User: The target is a PH (Pleckstrin Homology) domain-containing protein from Micromonosporaceae.

Target sequence: MDLFFRTFLPAAAEAGLAAPIMSRHLPILRQCVAADDATVLVARCTRPDAQVPGNYLLLLTSRRLVVTRQTRLLQRLSLHLNTELRHLNNITWAPDPRLPALELAATAVDGVRERYLLRVGRRQPVAQLDALLNQAFHGGGAAVPPVAESTRSARRTTFSPAVAV

Starting minibinder: GAERLVAEVLEVVEGLSPEERREVVRFGRDPAPVANRIAARLRERFGPGSAALQRQVIELALVILLYEVDQKLQ

The two are predicted to dock like this:
Amino acid sequence: MDLFFRTFLPAAAEAGLAAPIMSRHLPILRQCVAADDATVLVARCTRPDAQVPGNYLLLLTSRRLVVTRQTRLLQRLSLHLNTELRHLNNITWAPDPRLPALELAATAVDGVRERYLLRVGRRQPVAQLDALLNQAFHGGGAAVPPVAESTRSARRTTFSPAVAV
Amino acid sequence: GAERLVAEVLEVVEGLSPEERREVVRFGRDPAPVANRIAARLRERFGPGSAALQRQVIELALVILLYEVDQKLQ
Repeated sequence: MDLFFRTFLPAAAEAGLAAPIMSRHLPILRQCVAADDATVLVARCTRPDAQVPGNYLLLLTSRRLVVTRQTRLLQRLSLHLNTELRHLNNITWAPDPRLPALELAATAVDGVRERYLLRVGRRQPVAQLDALLNQAFHGGGAAVPPVAESTRSARRTTFSPAVAV
Repeated sequence: GAERLVAEVLEVVEGLSPEERREVVRFGRDPAPVANRIAARLRERFGPGSAALQRQVIELALVILLYEVDQKLQ
């Protein structure tokens, strides 16, 4: 059993994904990621900038960001985003002030700012998503700003630029 | 939590015989015989549980087995 799948199942279950949803998305997600790529998080999400509400699933791995969209008609899946993390700039995240959610945003190579509102499950606190994102981008990324290196709250949770991502 | 549930299901699925795994491939449109055996082994680990929990566990086991079949066909 490959590393992607062994790490995907617990992440998807923690996010509250039903098993039929997992089975529907896995074929397309597998084609996007390497077998030795580890899942960091899975989340249902919406796009705040979209005119029409849509059902999106976000997969963050150690190497890639993949977002799929499920259309209501025919229940077909499409890829909305599939990119290596090293091709993203200005990766930011912040808790939503009112919802059990976290906004993740990144700028793709085409200059388009992608924004996703990640919904947490009832038992998955926003702080868990924040910790996973810090591990993914600060642990594998670049030199943190000097202030972020010296102060634990300031360097981790607020608007640190992900310059070397 | 969910991570413990998935870990227990993975352990049960890894303990299935090659014949049991092949039955998922053969009876893909009717998995009930394999699901019943998986449920029996999971009942030993989780206790009788609610019907909803048992269904969730069986569905997760099928996700795992179908993924393994798909990987072997690659």

Reply: Nothing here is measured in a lab: the structures are computed, and each effect is judged from the predicted interface.

User: What happens if the binder changes from A to N at position 2?

Reply: Binder A2, in helix 1, rests against target A13. The mutant is predicted to bind about as well as the starting design, which remains the baseline. The asparagine keeps that contact and adds a hydrogen bond to target E14, but the binder's own E14 loses its salt bridge to target R6. The gain and loss may cancel.

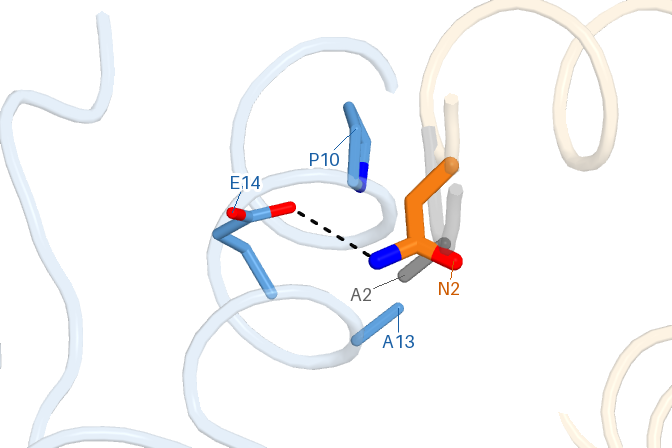
Binder A to N at position 2 near target P10, A13 and E14, with the old side chain gray, the new one orange and target residues blue. Dashes in these pictures mark polar contacts in a single prediction; a bond that most other predictions lack is treated as absent in the text.

User: What about E to W at position 59?

Reply: Binder E59, in helix 4, only grazes target A19 and P20. Tryptophan is predicted to weaken binding greatly, and no reliable bound arrangement emerges. Its large ring may not fit at this edge of the interface, though there are no contacts to confirm that.

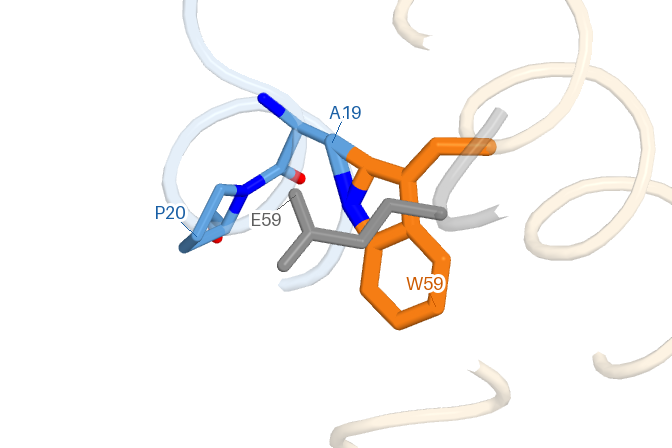
Binder E to W at position 59, beside target A19 and P20.

User: And L to R at position 10?

Reply: Binder L10, in helix 1, lies against target M1. This mutant is predicted to bind much worse, and its placement on the target becomes uncertain. A plausible reason is that arginine brings a charge into a spot suited to a nonpolar side chain.

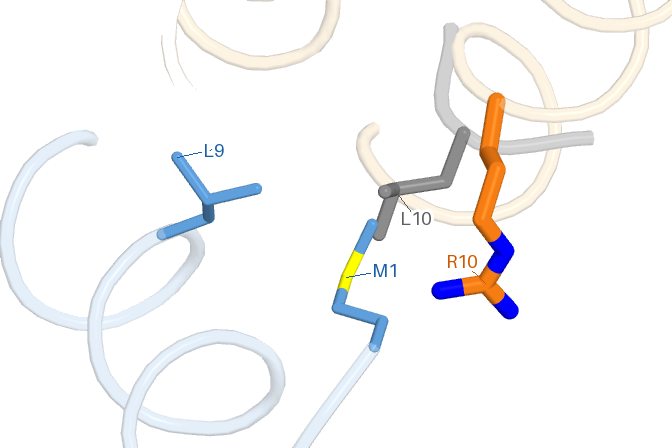
Binder L to R at position 10, with target M1 and L9.

User: How does E to D at binder position 14 fare?

Reply: This helix 1 glutamate forms the salt bridge with target R6. Predicted binding is essentially unchanged, so the baseline stays. Aspartate keeps the charge but is one carbon shorter and makes no lasting target contact, which suggests that the bridge contributes little.

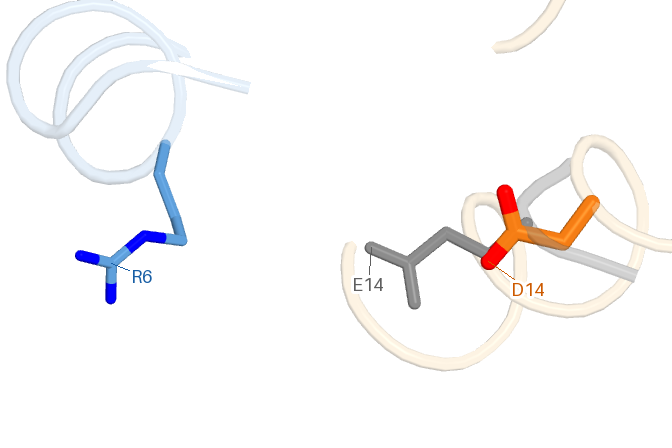
Binder E to D at position 14, with target R6.

User: What does Y to F at position 67 do?

Reply: Binder Y67, in helix 4, sits against target D2, F5, L26 and R30, and hydrogen bonds to that D2. The change is predicted to weaken binding sharply, leaving no dependable model of the complex. Phenylalanine keeps the ring and lacks only the hydroxyl, so that group's polar bonding probably helps anchor the binder.

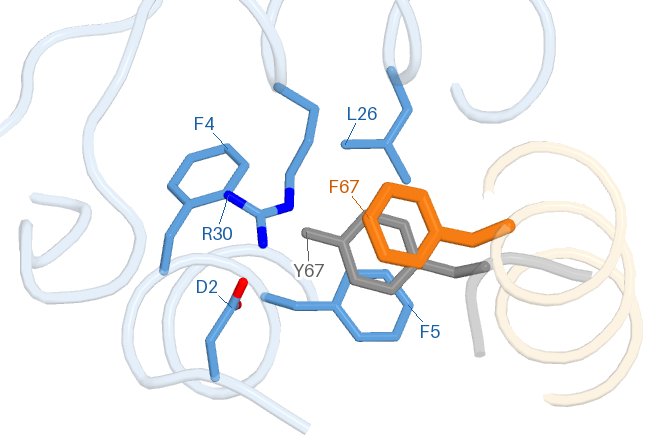
Binder Y to F at position 67, among target D2, F5, L26 and R30.

User: Suppose the binder has E to G at position 3.

Reply: Binder E3, in helix 1, touches target P10 and lies near the like charge of target E14. The mutant is predicted to bind about the same and is not kept. The backbone at binder positions 2 and 3 now hydrogen bonds to target E14, while binder L10 loses target M1. Relief from repulsion may be offset by lost packing.

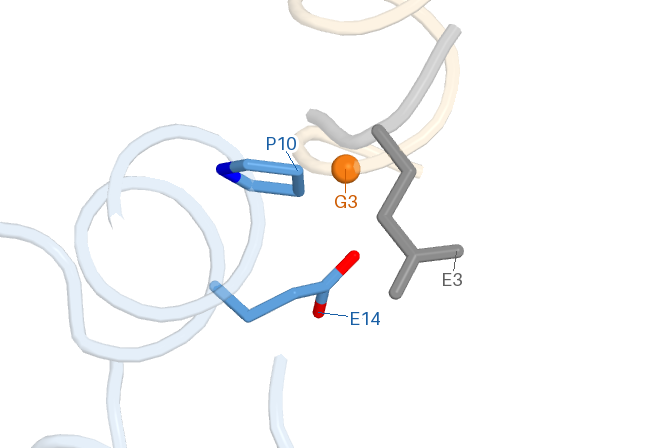
Binder E to G at position 3, near target P10 and E14.

User: What about V to W at position 6 together with Q to Y at position 71?

Reply: Binder V6, in helix 1, contacts target L9 and P10, while binder Q71, in helix 4, just brushes target D2 and R30. The pair is predicted to bind far worse, with no trustworthy placement. Tryptophan could be too bulky for the space beside helix 1, but the two effects cannot be separated.

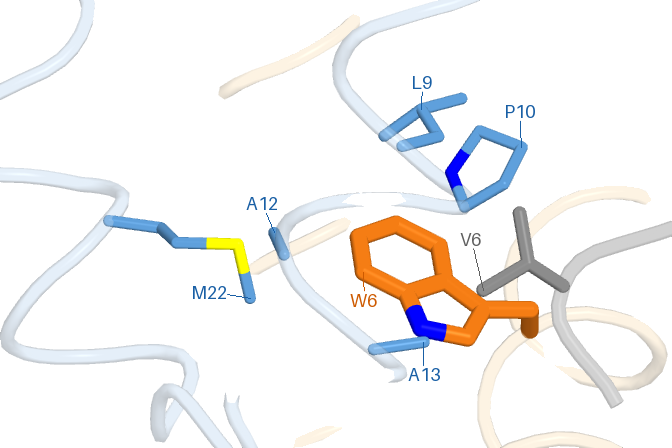
Binder V to W at position 6, with target L9, P10, A13 and M22.

User: And V to A at position 6, alone?

Reply: The valine again starts against target L9 and P10. Alanine is predicted to strengthen binding, and this mutant becomes the baseline. Both contacts survive, binder L60 and V63 now reach target L9, and binder E3 gains a backbone hydrogen bond to target E14, although binder L10 leaves target M1. The smaller side chain probably lets both helices settle closer around target L9.

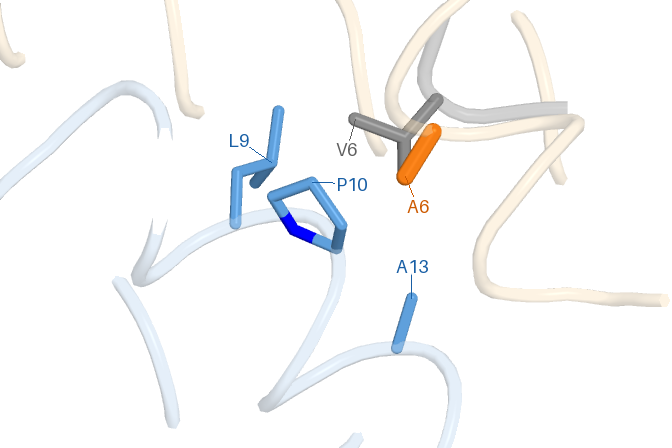
Binder V to A at position 6, with target L9, P10 and A13.

User: What follows from A to E at position 2 plus A to V at position 6?

Reply: Binder A2 touches target A13, and binder A6 touches target L9 and P10. Together the changes are predicted to weaken binding severely, and the binder finds no convincing position. Restoring valine simply recreates the starting design, which does dock, so suspicion falls on the glutamate. It may be repelled by target E14, a problem the neutral asparagine would not have.

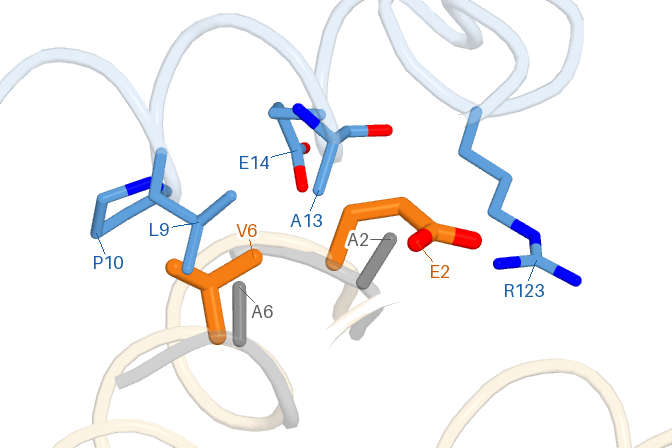
Binder A to E at position 2 and A to V at position 6, laid onto the baseline's pose, with target L9, P10, A13 and E14.

User: How about L to Y at position 10 with L to M at position 66?

Reply: In this baseline, binder L10 meets target F5, R6 and L9, and binder L66, in helix 4, skims target S23. The mutant is predicted to bind much worse, without a credible docked structure. Tyrosine may be too large or polar for position 10, in line with the arginine result, but the methionine could also contribute.

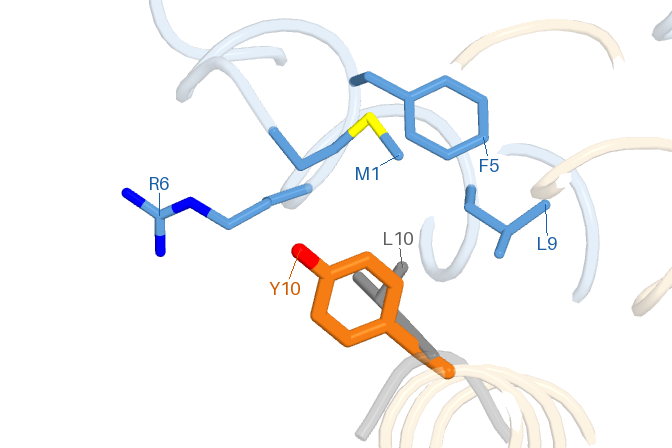
Binder L to Y at position 10, among target M1, F5, R6 and L9.

User: What does A to D at position 6 do?

Reply: Binder A6 nestles against target L9 and P10. A large loss of binding is predicted, and the bound geometry is unresolved. Aspartate would probably have to shed water against these nonpolar residues with nothing to balance its charge, so this position appears to need a side chain that is nonpolar as well as small.

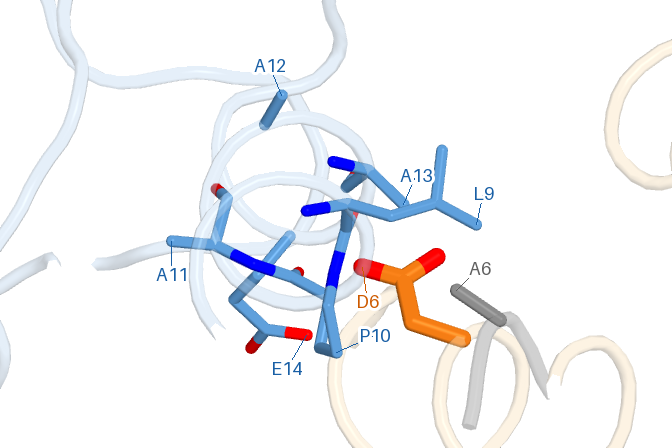
Binder A to D at position 6, laid onto the baseline's pose, with target L9, P10, A13 and E14.

User: And V to Y at position 63?

Reply: Binder V63, in helix 4, fits among target F5, L9, A19 and M22. Tyrosine is predicted to bind worse. It lies instead against target S23 and L26, hydrogen bonding to the backbone of that serine. The binder shifts, and despite some new helix 1 contacts, its Y67 loses the hydrogen bond to target D2. The ring seems too big for the valine's hydrophobic niche.

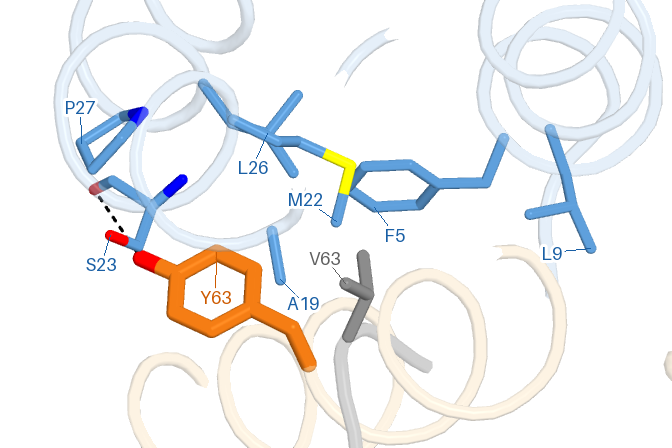
Binder V to Y at position 63, with target F5, L9, A19, M22, S23 and L26.

User: What about L to I at position 10?

Reply: The leucine contacts target F5, R6 and L9. With isoleucine the design is predicted to bind better, and it becomes the baseline. Binder I10 touches target M1, R6, L9 and P10. Binder Y67 gains a hydrogen bond to target R30, while binder Y67 and E68 lose target M1 and binder Q71 loses a hydrogen bond to target D2. Since size and hydrophobicity hardly differ, branching nearer the backbone probably suits this surface better.

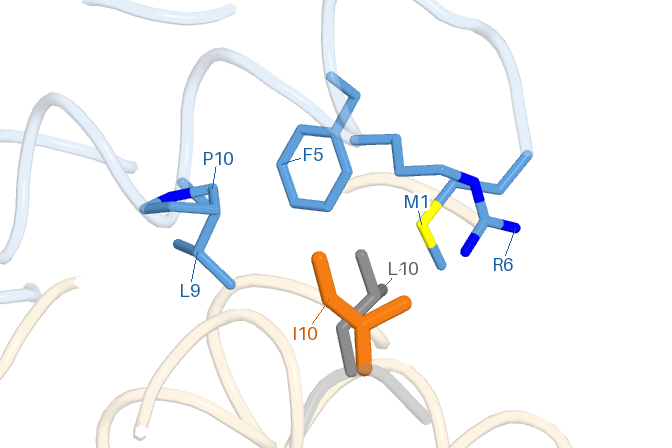
Binder L to I at position 10, among target M1, F5, R6, L9 and P10.

User: How do E to R at position 3 and G to L at position 49 fare together?

Reply: Binder E3 touches target P10 and E14, bonding to the latter through its backbone despite their like charges. Binder G49, in a loop, has no persistent target contact. The combination is predicted to strengthen binding, and both changes enter the baseline. Binder R3 forms a salt bridge with target E14, while binder L49 stays off the target. Elsewhere, binder E14 gains target M1 and binder L60 loses target M22. Turning repulsion into attraction is the likely reason, although neither change is tested alone.

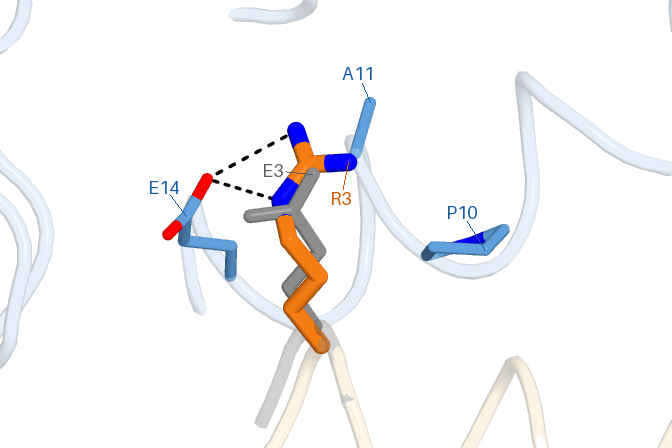
Binder E to R at position 3, near target P10, A11 and E14.

User: What happens with Q to N at position 54?

Reply: Binder Q54, in helix 4, makes no stable contact with the target. The change is predicted to weaken binding. Asparagine makes none either, yet the binder shifts, picking up some packing elsewhere and losing the salt bridge from its R3 to target E14. The contacts do not explain why it moves.

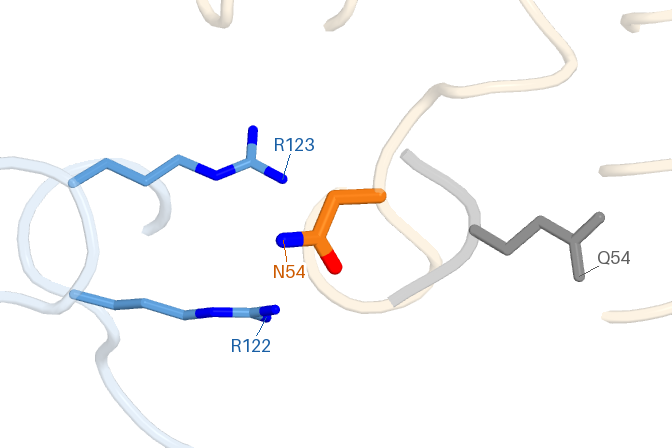
Binder Q to N at position 54, with the old binder laid onto the new pose and target R122 and R123 drawn.

User: And E to L at position 68?

Reply: Binder E68, in helix 4, has only a glancing contact with target M1. Predicted binding stays about level, and the change is not carried forward. Leucine is just as marginal there, although binder A2 gains a contact with target R123. This position may be too peripheral for added hydrophobicity to matter.

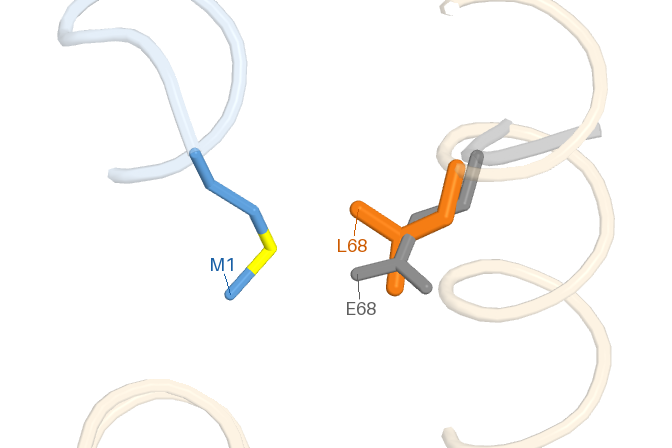
Binder E to L at position 68, beside target M1.

User: What about R to E at position 22, I to V at position 38 and D to A at position 70?

Reply: Binder R22, in helix 2, and I38, in helix 3, have no sustained target contact, and binder D70, in helix 4, lightly touches target P27. This mutant is predicted to bind better, so all three changes are kept. None of the new residues steadily touches the target, but binder A2 gains target R123 and binder L60 regains target M22. The effect may be indirect, and no single change can be credited.

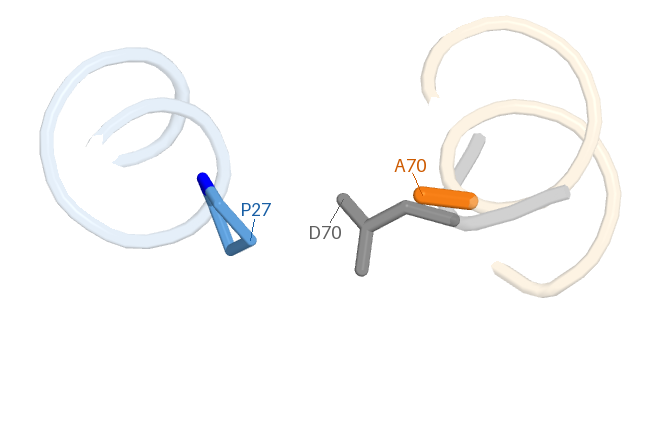
Binder D to A at position 70, near target P27.

User: Which design comes out best overall?

Reply: That latest baseline does, and it is predicted to bind far better than the start. It carries R3, A6, I10, E22, V38, L49 and A70.

Its sequence: GARRLAAEVIEVVEGLSPEEREEVVRFGRDPAPVANRVAARLRERFGPLSAALQRQVIELALVILLYEVAQKLQ

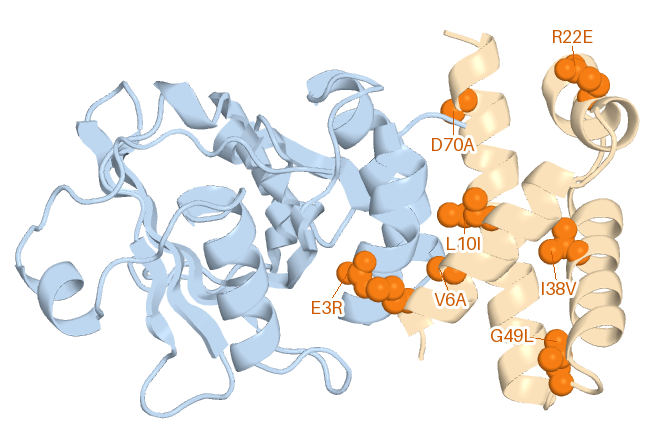
The whole final complex, with the target pale blue, the binder pale orange and side chains that differ from the start as orange spheres.

User: So what does this target want from a binder?

Reply: The predictions favor helices 1 and 4 fitting closely over the nonpolar patch around target F5, L9, P10 and M22. On the binder, that means a small alanine at position 6, a branched isoleucine at 10 and a compact valine at 63, supported by hydrophobic L60 and I64, which are never varied. Tyrosine is favored at position 67, where it combines ring packing with hydrogen bonds to target D2 and R30. Near target E14, the preference seems to be a neutral residue at binder position 2 and arginine at 3, though that arginine is only seen alongside another change.

The predictions argue against an acid at binder position 2 or 6, arginine at 10, large rings at 59 or 63 and possibly at 6 and 10, shortening Q54, and removing the hydroxyl of Y67.